The starting design was a 121-residue nanobody set against a gammaproteobacterial nuclease of the HNH/ENDO VII superfamily with a conserved AHH motif, or possibly one domain of it.

Target sequence: MQGSIPEIEVFEVQPQELLSGLIEVIRETDRRIGYYEMKKMAGEHVAASAQEQLEKRNKHLSAQEITRLAAKLYNKIMVRSTVQALTALAEYQAEAKGMTRRQFLSEEHKSSRLSRHIKATGETRPINVAAHAIVSGTHPEARAARRILANFRIRIDDPDNGIYLPRNSRFIPHEKMPKAINHAEMHTEQYYANVTSMLGTATSELECRLALRLIARNLREGKQEY

Starting nanobody: QVQLVESGGGLVQAGGSLRLSCAASGFTDDVWRMEWYRQAPGKEREGVAIINTEGHGTRYADSVKGRFTISRDNAKNTVYLQMNSLKPEDTAVYYCNVPGWDSDDRFGHYWGQGTQVTVSA

Backbone model:
Amino acid sequence: MQGSIPEIEVFEVQPQELLSGLIEVIRETDRRIGYYEMKKMAGEHVAASAQEQLEKRNKHLSAQEITRLAAKLYNKIMVRSTVQALTALAEYQAEAKGMTRRQFLSEEHKSSRLSRHIKATGETRPINVAAHAIVSGTHPEARAARRILANFRIRIDDPDNGIYLPRNSRFIPHEKMPKAINHAEMHTEQYYANVTSMLGTATSELECRLALRLIARNLREGKQEY
Amino acid sequence: QVQLVESGGGLVQAGGSLRLSCAASGFTDDVWRMEWYRQAPGKEREGVAIINTEGHGTRYADSVKGRFTISRDNAKNTVYLQMNSLKPEDTAVYYCNVPGWDSDDRFGHYWGQGTQVTVSA
């Protein structure tokens, strides 16, 4: 385990909110303990002469220095979080190669896991959306499509089986995806049949993944039958 | 034990026809996909045709489109490759391959022993 900031909290925080929060934490910490101790805590080298250290004992960080340290920590957090997300997705997909058929078909779908995997591909989560599985993890009419995924060793929360859609009807039409369907329309008999049909023509994992991406695009553009 | 048995190979003159069979046994479920490959002397093994049970998917190598037809008999768990208008360049050992789930519910790629097809000028 990395022993760092909880991954879920970092992934759910917008970049502007994280940077602002770091500035406030650094400002408050500097107010309490001062310049010298702040630089030590930030992991910066404090190789200064005894005279320089004495002169800085009661010094406080300027607004510019606070912003610089916040930006440095923000970059470290974002790089670490990106590596953790990429690693988690790579491990999730690599595990598929050793999974049994029963494990594929019984794996519980988790919207938060799917969202983290979608973000790991480089996709930004818009405001007021939720991650949805294209092939449902629970509905009986999705079972045939789920067997197709398993045969290609694609797990239920693979990012290719995921799509961001407006959280509810209040956000439809959505600012960032004005043609996107209401996700409730992904619970119709016609939707399940259309997904199964589109995936059923695939003769390779690549073709299956491309069909999933086409379905996702159609849902965002309002073209998929429901 | 998973087993794949090819049959139907032989010697045929150019322009002739052959029908290859691949019988599958030992899988925990109906075979959902079967593939034919071939390997000519001194060449690498290449894909020829694919059939799946979902959505009636078939695919063919460009070199055999229109001449070869892949089909299956679900009751016998057997896949056929009908080869028409054969050419000398079709001479190869033909193999069937099944990606499938064994009795321990584990995924694997299974190959038959191969059947020789020789097309004379």

Numbering is sequential along each chain rather than by an antibody scheme. All structures and outcomes were computed, and none was confirmed by experiment.

In the binder's CDR1 loop, Asp29 formed a salt bridge with target Arg101, Trp32 lay against target Asn151 and Phe152, and Arg33 hydrogen-bonded to the backbone of target Thr203. CDR2 met target Ala202, Thr203 and Glu207, while CDR3 covered target Thr100, Arg101, Arg102, Phe104, Asn151 and Arg153. This design was the first template, the best so far, on which variants were built.

The first variant changed binder Gly55 to Leu and Phe107 to Asp. Gly55 had no stable contact, while Phe107 rested on target Arg153. The predicted consequence was greatly weakened binding. No reliable placement emerged, so new contacts could not be read. Losing the ring against arginine or the flexibility of glycine could have been responsible.

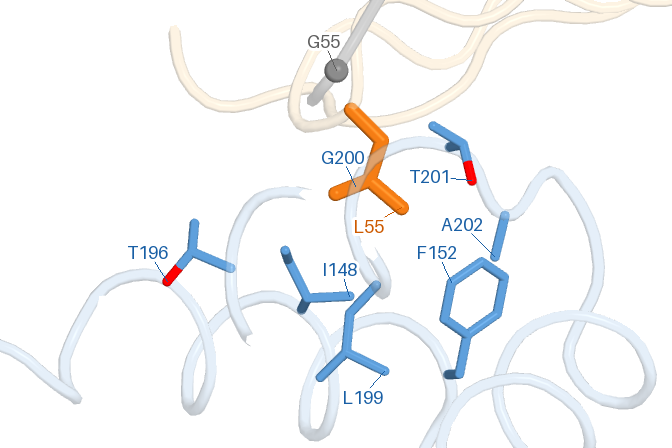
Gly55 to Leu, overlaid on the template's pose, with the old residue gray, the new one orange and target residues including Leu199 and Gly200 blue. Throughout, dashed lines are the polar contacts of just the one model drawn; a bond that most other predictions lack is treated as absent in the text.

Next, binder Asn52 went to Lys and Phe107 to Leu. Asn52 had hydrogen-bonded to the backbone of target Ala202, and Phe107 had touched target Arg153. Given these mutations, the model expected much diminished binding. The pose was uncertain, but lysine may be too long to reproduce asparagine's bond, and leucine lacks a flat aromatic face.

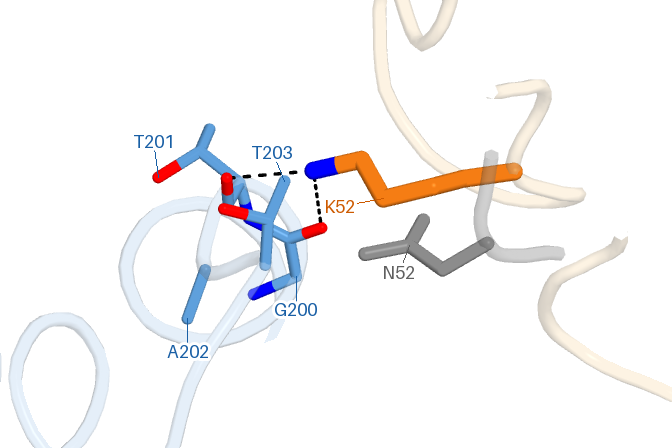
Asn52 to Lys beside target Gly200 through Thr203.

Binder Val48 to Gly, Trp101 to Phe and Asp104 to Ser came together. Only Trp101 had steadily engaged the target, packing against its Thr100, Arg101, Phe104 and Arg153 and hydrogen-bonding to its Asn151. The mutations strengthened predicted binding, and all three entered the template.

Phe101 kept target Thr100, Arg101 and Phe104 and added Ala150, giving up Arg153 and Asn151. Binder Arg33 left target Thr203 to bond with Asn151 and lie against Phe152. The smaller ring may have encouraged this rearrangement, although Gly48 in the framework and Ser104, both without stable contacts, could have acted indirectly.

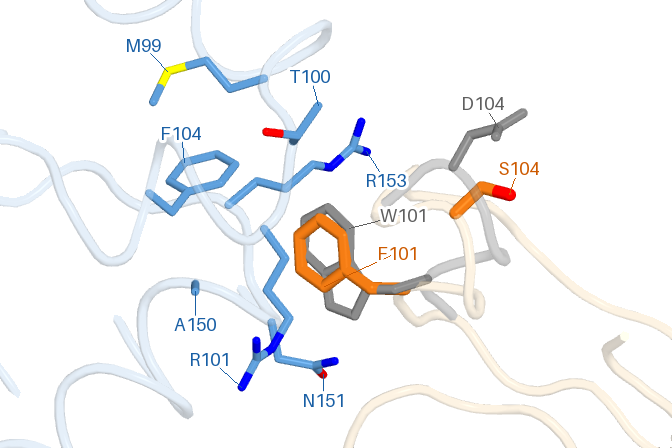
Trp101 to Phe and Asp104 to Ser, with target Thr100, Arg101, Phe104 and Ala150.

The next variant took binder Ile50 to Phe, Asn52 to Phe and Ser103 to Pro. In the template, Ile50 touched target Thr203, Asn52 now bonded to the backbone of target Gly200, and Ser103 had no lasting partner. If tested, this variant would be expected to fall far behind the template. It could not be placed confidently. Two added rings may have crowded CDR2 while removing a side-chain hydrogen bond.

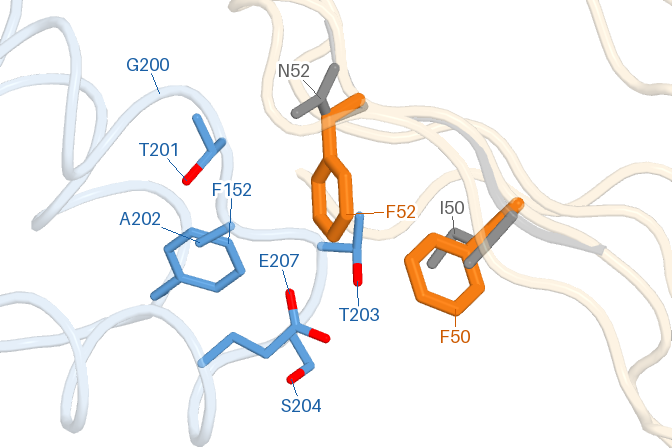
Ile50 to Phe and Asn52 to Phe, overlaid on the template's pose near target Gly200 and Thr203.

The binder was then altered by Phe101 to Ile and Asp105 to Asn. Both old residues lay against target Thr100 and Arg101, and Asp105 also bonded to the backbone of target Arg101 and Arg102. The modelled grip was thereby greatly loosened, with no dependable pose. A ring and a negative charge may each suit this arginine-rich patch, and both were removed.

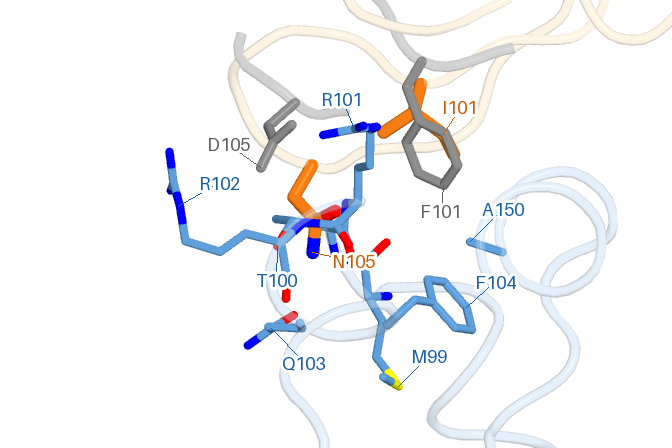
Phe101 to Ile and Asp105 to Asn, overlaid near target Thr100, Arg101 and Arg102.

Binder Glu54 to Ser and His109 to Phe changed residues that only grazed target Gly200 and Arg153, respectively. The computed consequence was much weaker binding. No trustworthy pose remained, and such faint original contacts do not explain the loss.

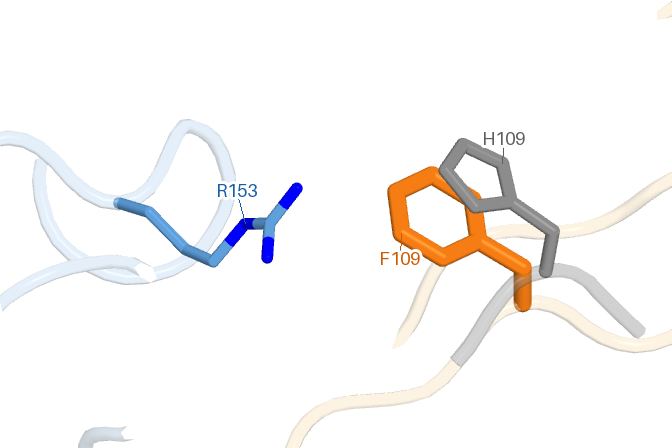
His109 to Phe, overlaid beside target Arg153.

Another variant combined binder Asp29 to Gly, Pro99 to Ile and Phe107 to Val. Asp29 had salt bridges to target Arg101 and Arg147, Pro99 brushed target Asn151, and Phe107 leaned on target Arg153. Given these changes, the model expected sharply diminished binding and settled on no clear placement. Lost charge pairing, altered loop shape and the missing ring were all plausible causes.

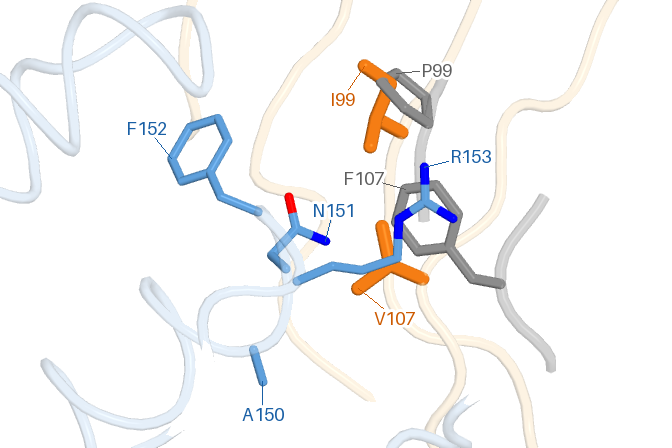
Phe107 to Val and Pro99 to Ile, overlaid near target Asn151 and Arg153.

Binder Gly100 to Gln, Phe101 to Trp and Asp105 to Ser followed. Gly100 had skimmed target Asn151, while the other two sat against target Thr100 and Arg101. These mutations greatly weakened predicted binding and left the pose unresolved. Since the starting design had accommodated Trp101, suspicion fell more on the lost glycine or aspartate.

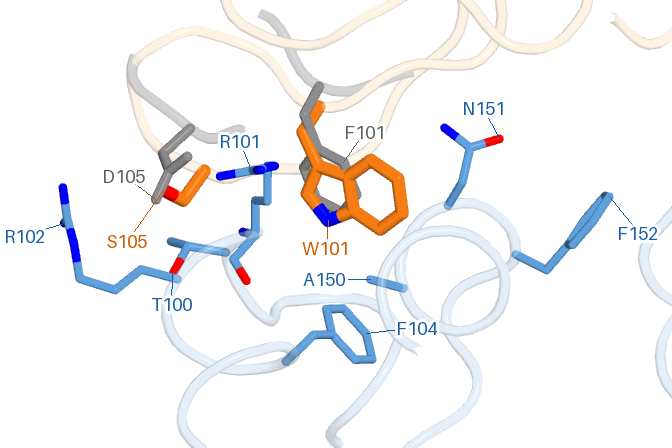
Phe101 to Trp and Asp105 to Ser, overlaid near target Thr100, Arg101 and Phe104.

Binder Gly100 to Thr was paired with Phe107 to Val, altering a light touch on target Asn151 and the packing against target Arg153. In a test, this pair would be expected to trail the template badly. No convincing pose was found. Both new side chains branch near the backbone, which may have distorted CDR3 just as it lost a ring.

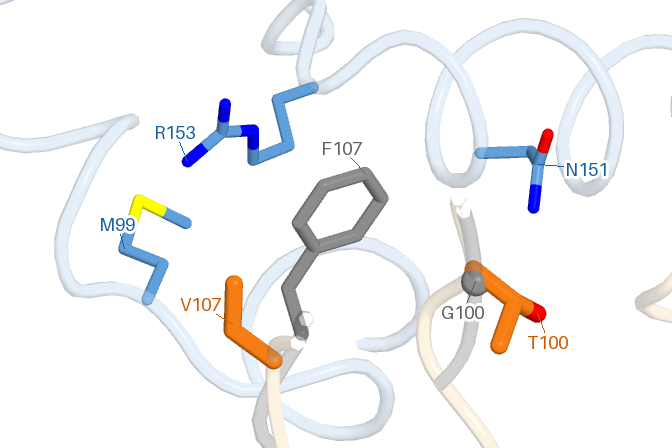
Phe107 to Val and Gly100 to Thr, overlaid near target Met99, Asn151 and Arg153.

The binder next received Glu54 to Ser and Asp105 to Thr. Glu54 had scarcely reached target Gly200, whereas Asp105 engaged target Thr100 through Arg102. The predicted grip became far looser, and the placement uncertain. Each mutation removed a negative charge, perhaps reducing attraction to an arginine-rich site.

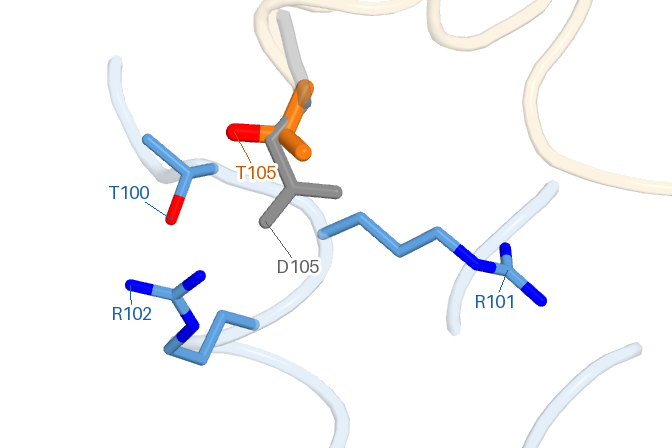
Asp105 to Thr beside target Thr100, Arg101 and Arg102.

Binder Ile50 to Phe, Thr53 to Asn and Phe101 to Trp were then combined. Ile50 had touched target Thr203, Thr53 nothing consistently, and Phe101 target Thr100, Arg101, Phe104 and Ala150. The predicted consequence was weakened binding.

Phe50 still met target Thr203, and Asn53 found no stable partner. Trp101 regained target Arg153 and the hydrogen bond to target Asn151, while binder Arg33 lost its own bond to that asparagine. The exchange may have been a poor one, a reminder that a residue can touch more without improving the whole interface.

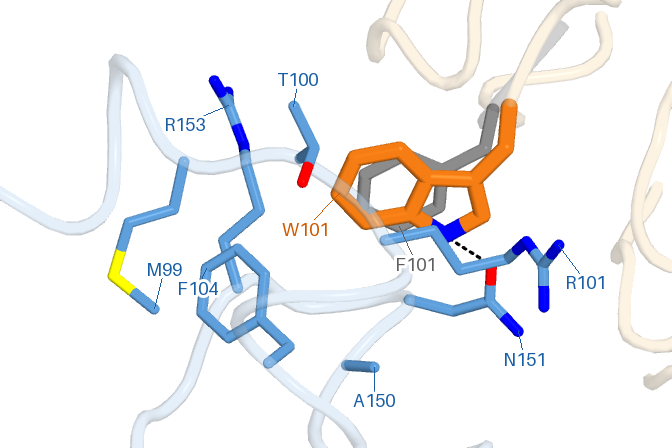
Phe101 to Trp among target Arg101, Phe104, Asn151 and Arg153.

Binder Pro99 to Asn and Phe101 to Tyr changed the proline bordering target Asn151 and the ring lying against target Thr100, Arg101, Phe104 and Ala150. Given this pair, the model expected diminished binding.

Asn99 made no steady contact. Tyr101 bonded to the backbone of target Ala150 but lost Phe104, and binder Arg33 lost target Asn151 and Phe152. Satisfying the new hydroxyl may have shifted the ring, or removing proline may have relaxed the loop.

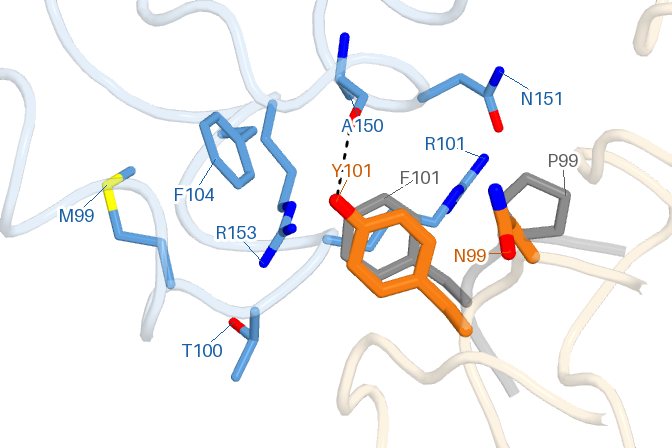
Phe101 to Tyr and Pro99 to Asn, with target Phe104, Ala150 and Asn151.

Binder Glu54 to Trp and Phe107 to Trp came next. Glu54 had only brushed target Gly200, and Phe107 had rested on target Arg153. The pair strengthened predicted binding, and both mutations joined the template.

Trp54 packed against target Ile148, Asn151, Phe152 and Gly200 and hydrogen-bonded to the backbone of Leu199. Trp107 kept target Arg153 and added Asn151. Binder Val31 reached target Ile148 and binder His56 formed a backbone bond with target Gly200, although Phe101 left target Ala150. Tryptophan's broad ring and NH group probably suited the largely nonpolar patch facing position 54, but neither mutation was tried alone.

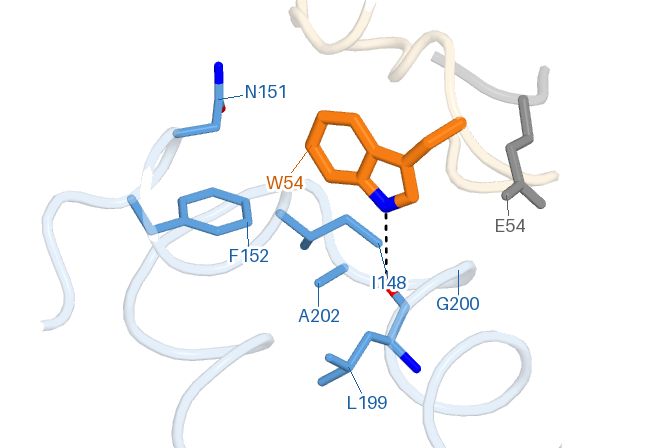
Glu54 to Trp among target Ile148, Asn151, Phe152, Leu199 and Gly200.

Binder Ile50 then went to Leu, Trp54 to Gly and Phe101 to Trp. Ile50 had touched target Thr203, Trp54 the patch around target Phe152, and Phe101 target Thr100, Arg101 and Phe104. If tested, this variant would be expected to finish far behind the template.

Leu50 kept its contact and Trp101 added target Ala150, Asn151 and Arg153, but Gly54 held nothing steadily. Binder Trp32 and Arg33 recovered their starting contacts, while binder Asp29 and Asp30 lost salt bridges to target Arg147. Removing the large ring at 54 probably contributed, although the other mutations may also have shifted CDR1.

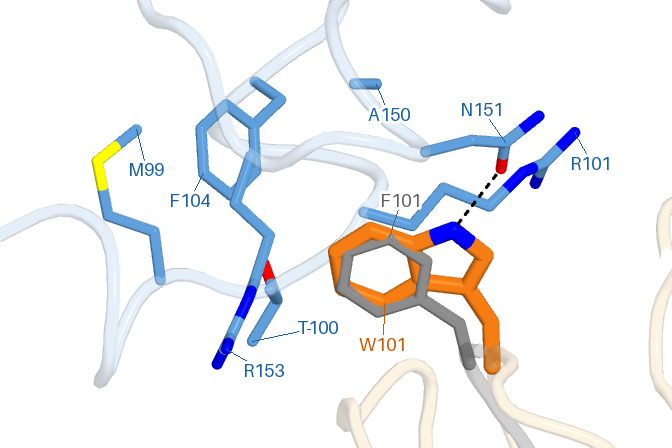
Phe101 to Trp with target Thr100, Arg101, Ala150, Asn151 and Arg153.

The best design overall therefore carried Val48 to Gly, Glu54 to Trp, Trp101 to Phe, Asp104 to Ser and Phe107 to Trp. It was predicted to bind far better than the start, with moderate confidence in its interface.

Final nanobody: QVQLVESGGGLVQAGGSLRLSCAASGFTDDVWRMEWYRQAPGKEREGGAIINTWGHGTRYADSVKGRFTISRDNAKNTVYLQMNSLKPEDTAVYYCNVPGFDSSDRWGHYWGQGTQVTVSA

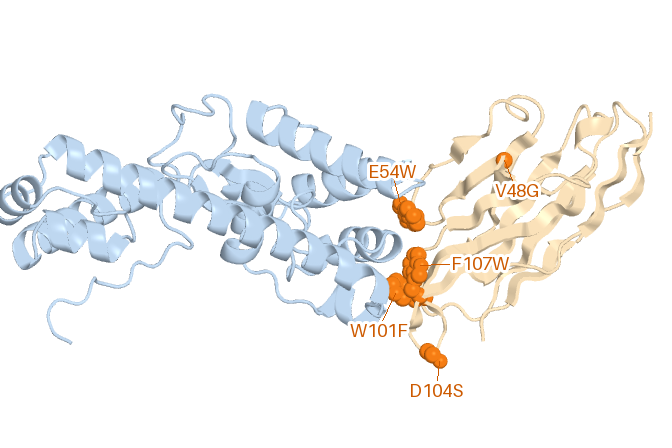
The whole final complex, with the target pale blue, the binder pale orange and side chains that differ from the start as orange spheres.

Against this target, the predictions favored aromatic side chains at three binder positions: Trp54 against target Ile148 and Phe152, Phe101 against target Thr100, Arg101 and Phe104, and Trp107 against target Asn151 and Arg153. They also favored keeping acidic residues near the target's arginines, with binder Asp29 and Asp30 pairing with target Arg147, and Asp29 and Asp105 meeting target Arg101. In support, binder Arg33 bonded to target Asn151, Ile50 covered target Thr203, and Arg59 paired with target Glu207, while binder Asn52 and the backbone of His56 and Gly57 held the target's backbone around Gly200.

The predictions disfavored variants that put nonaromatic residues at binder position 107, small ones at 54, or Ile, Tyr or Trp in place of Phe101, as well as those replacing binder Ile50, Asn52, Pro99, Gly100 or Asp105. Because every variant carried several mutations, each of these preferences remains an inference from combinations.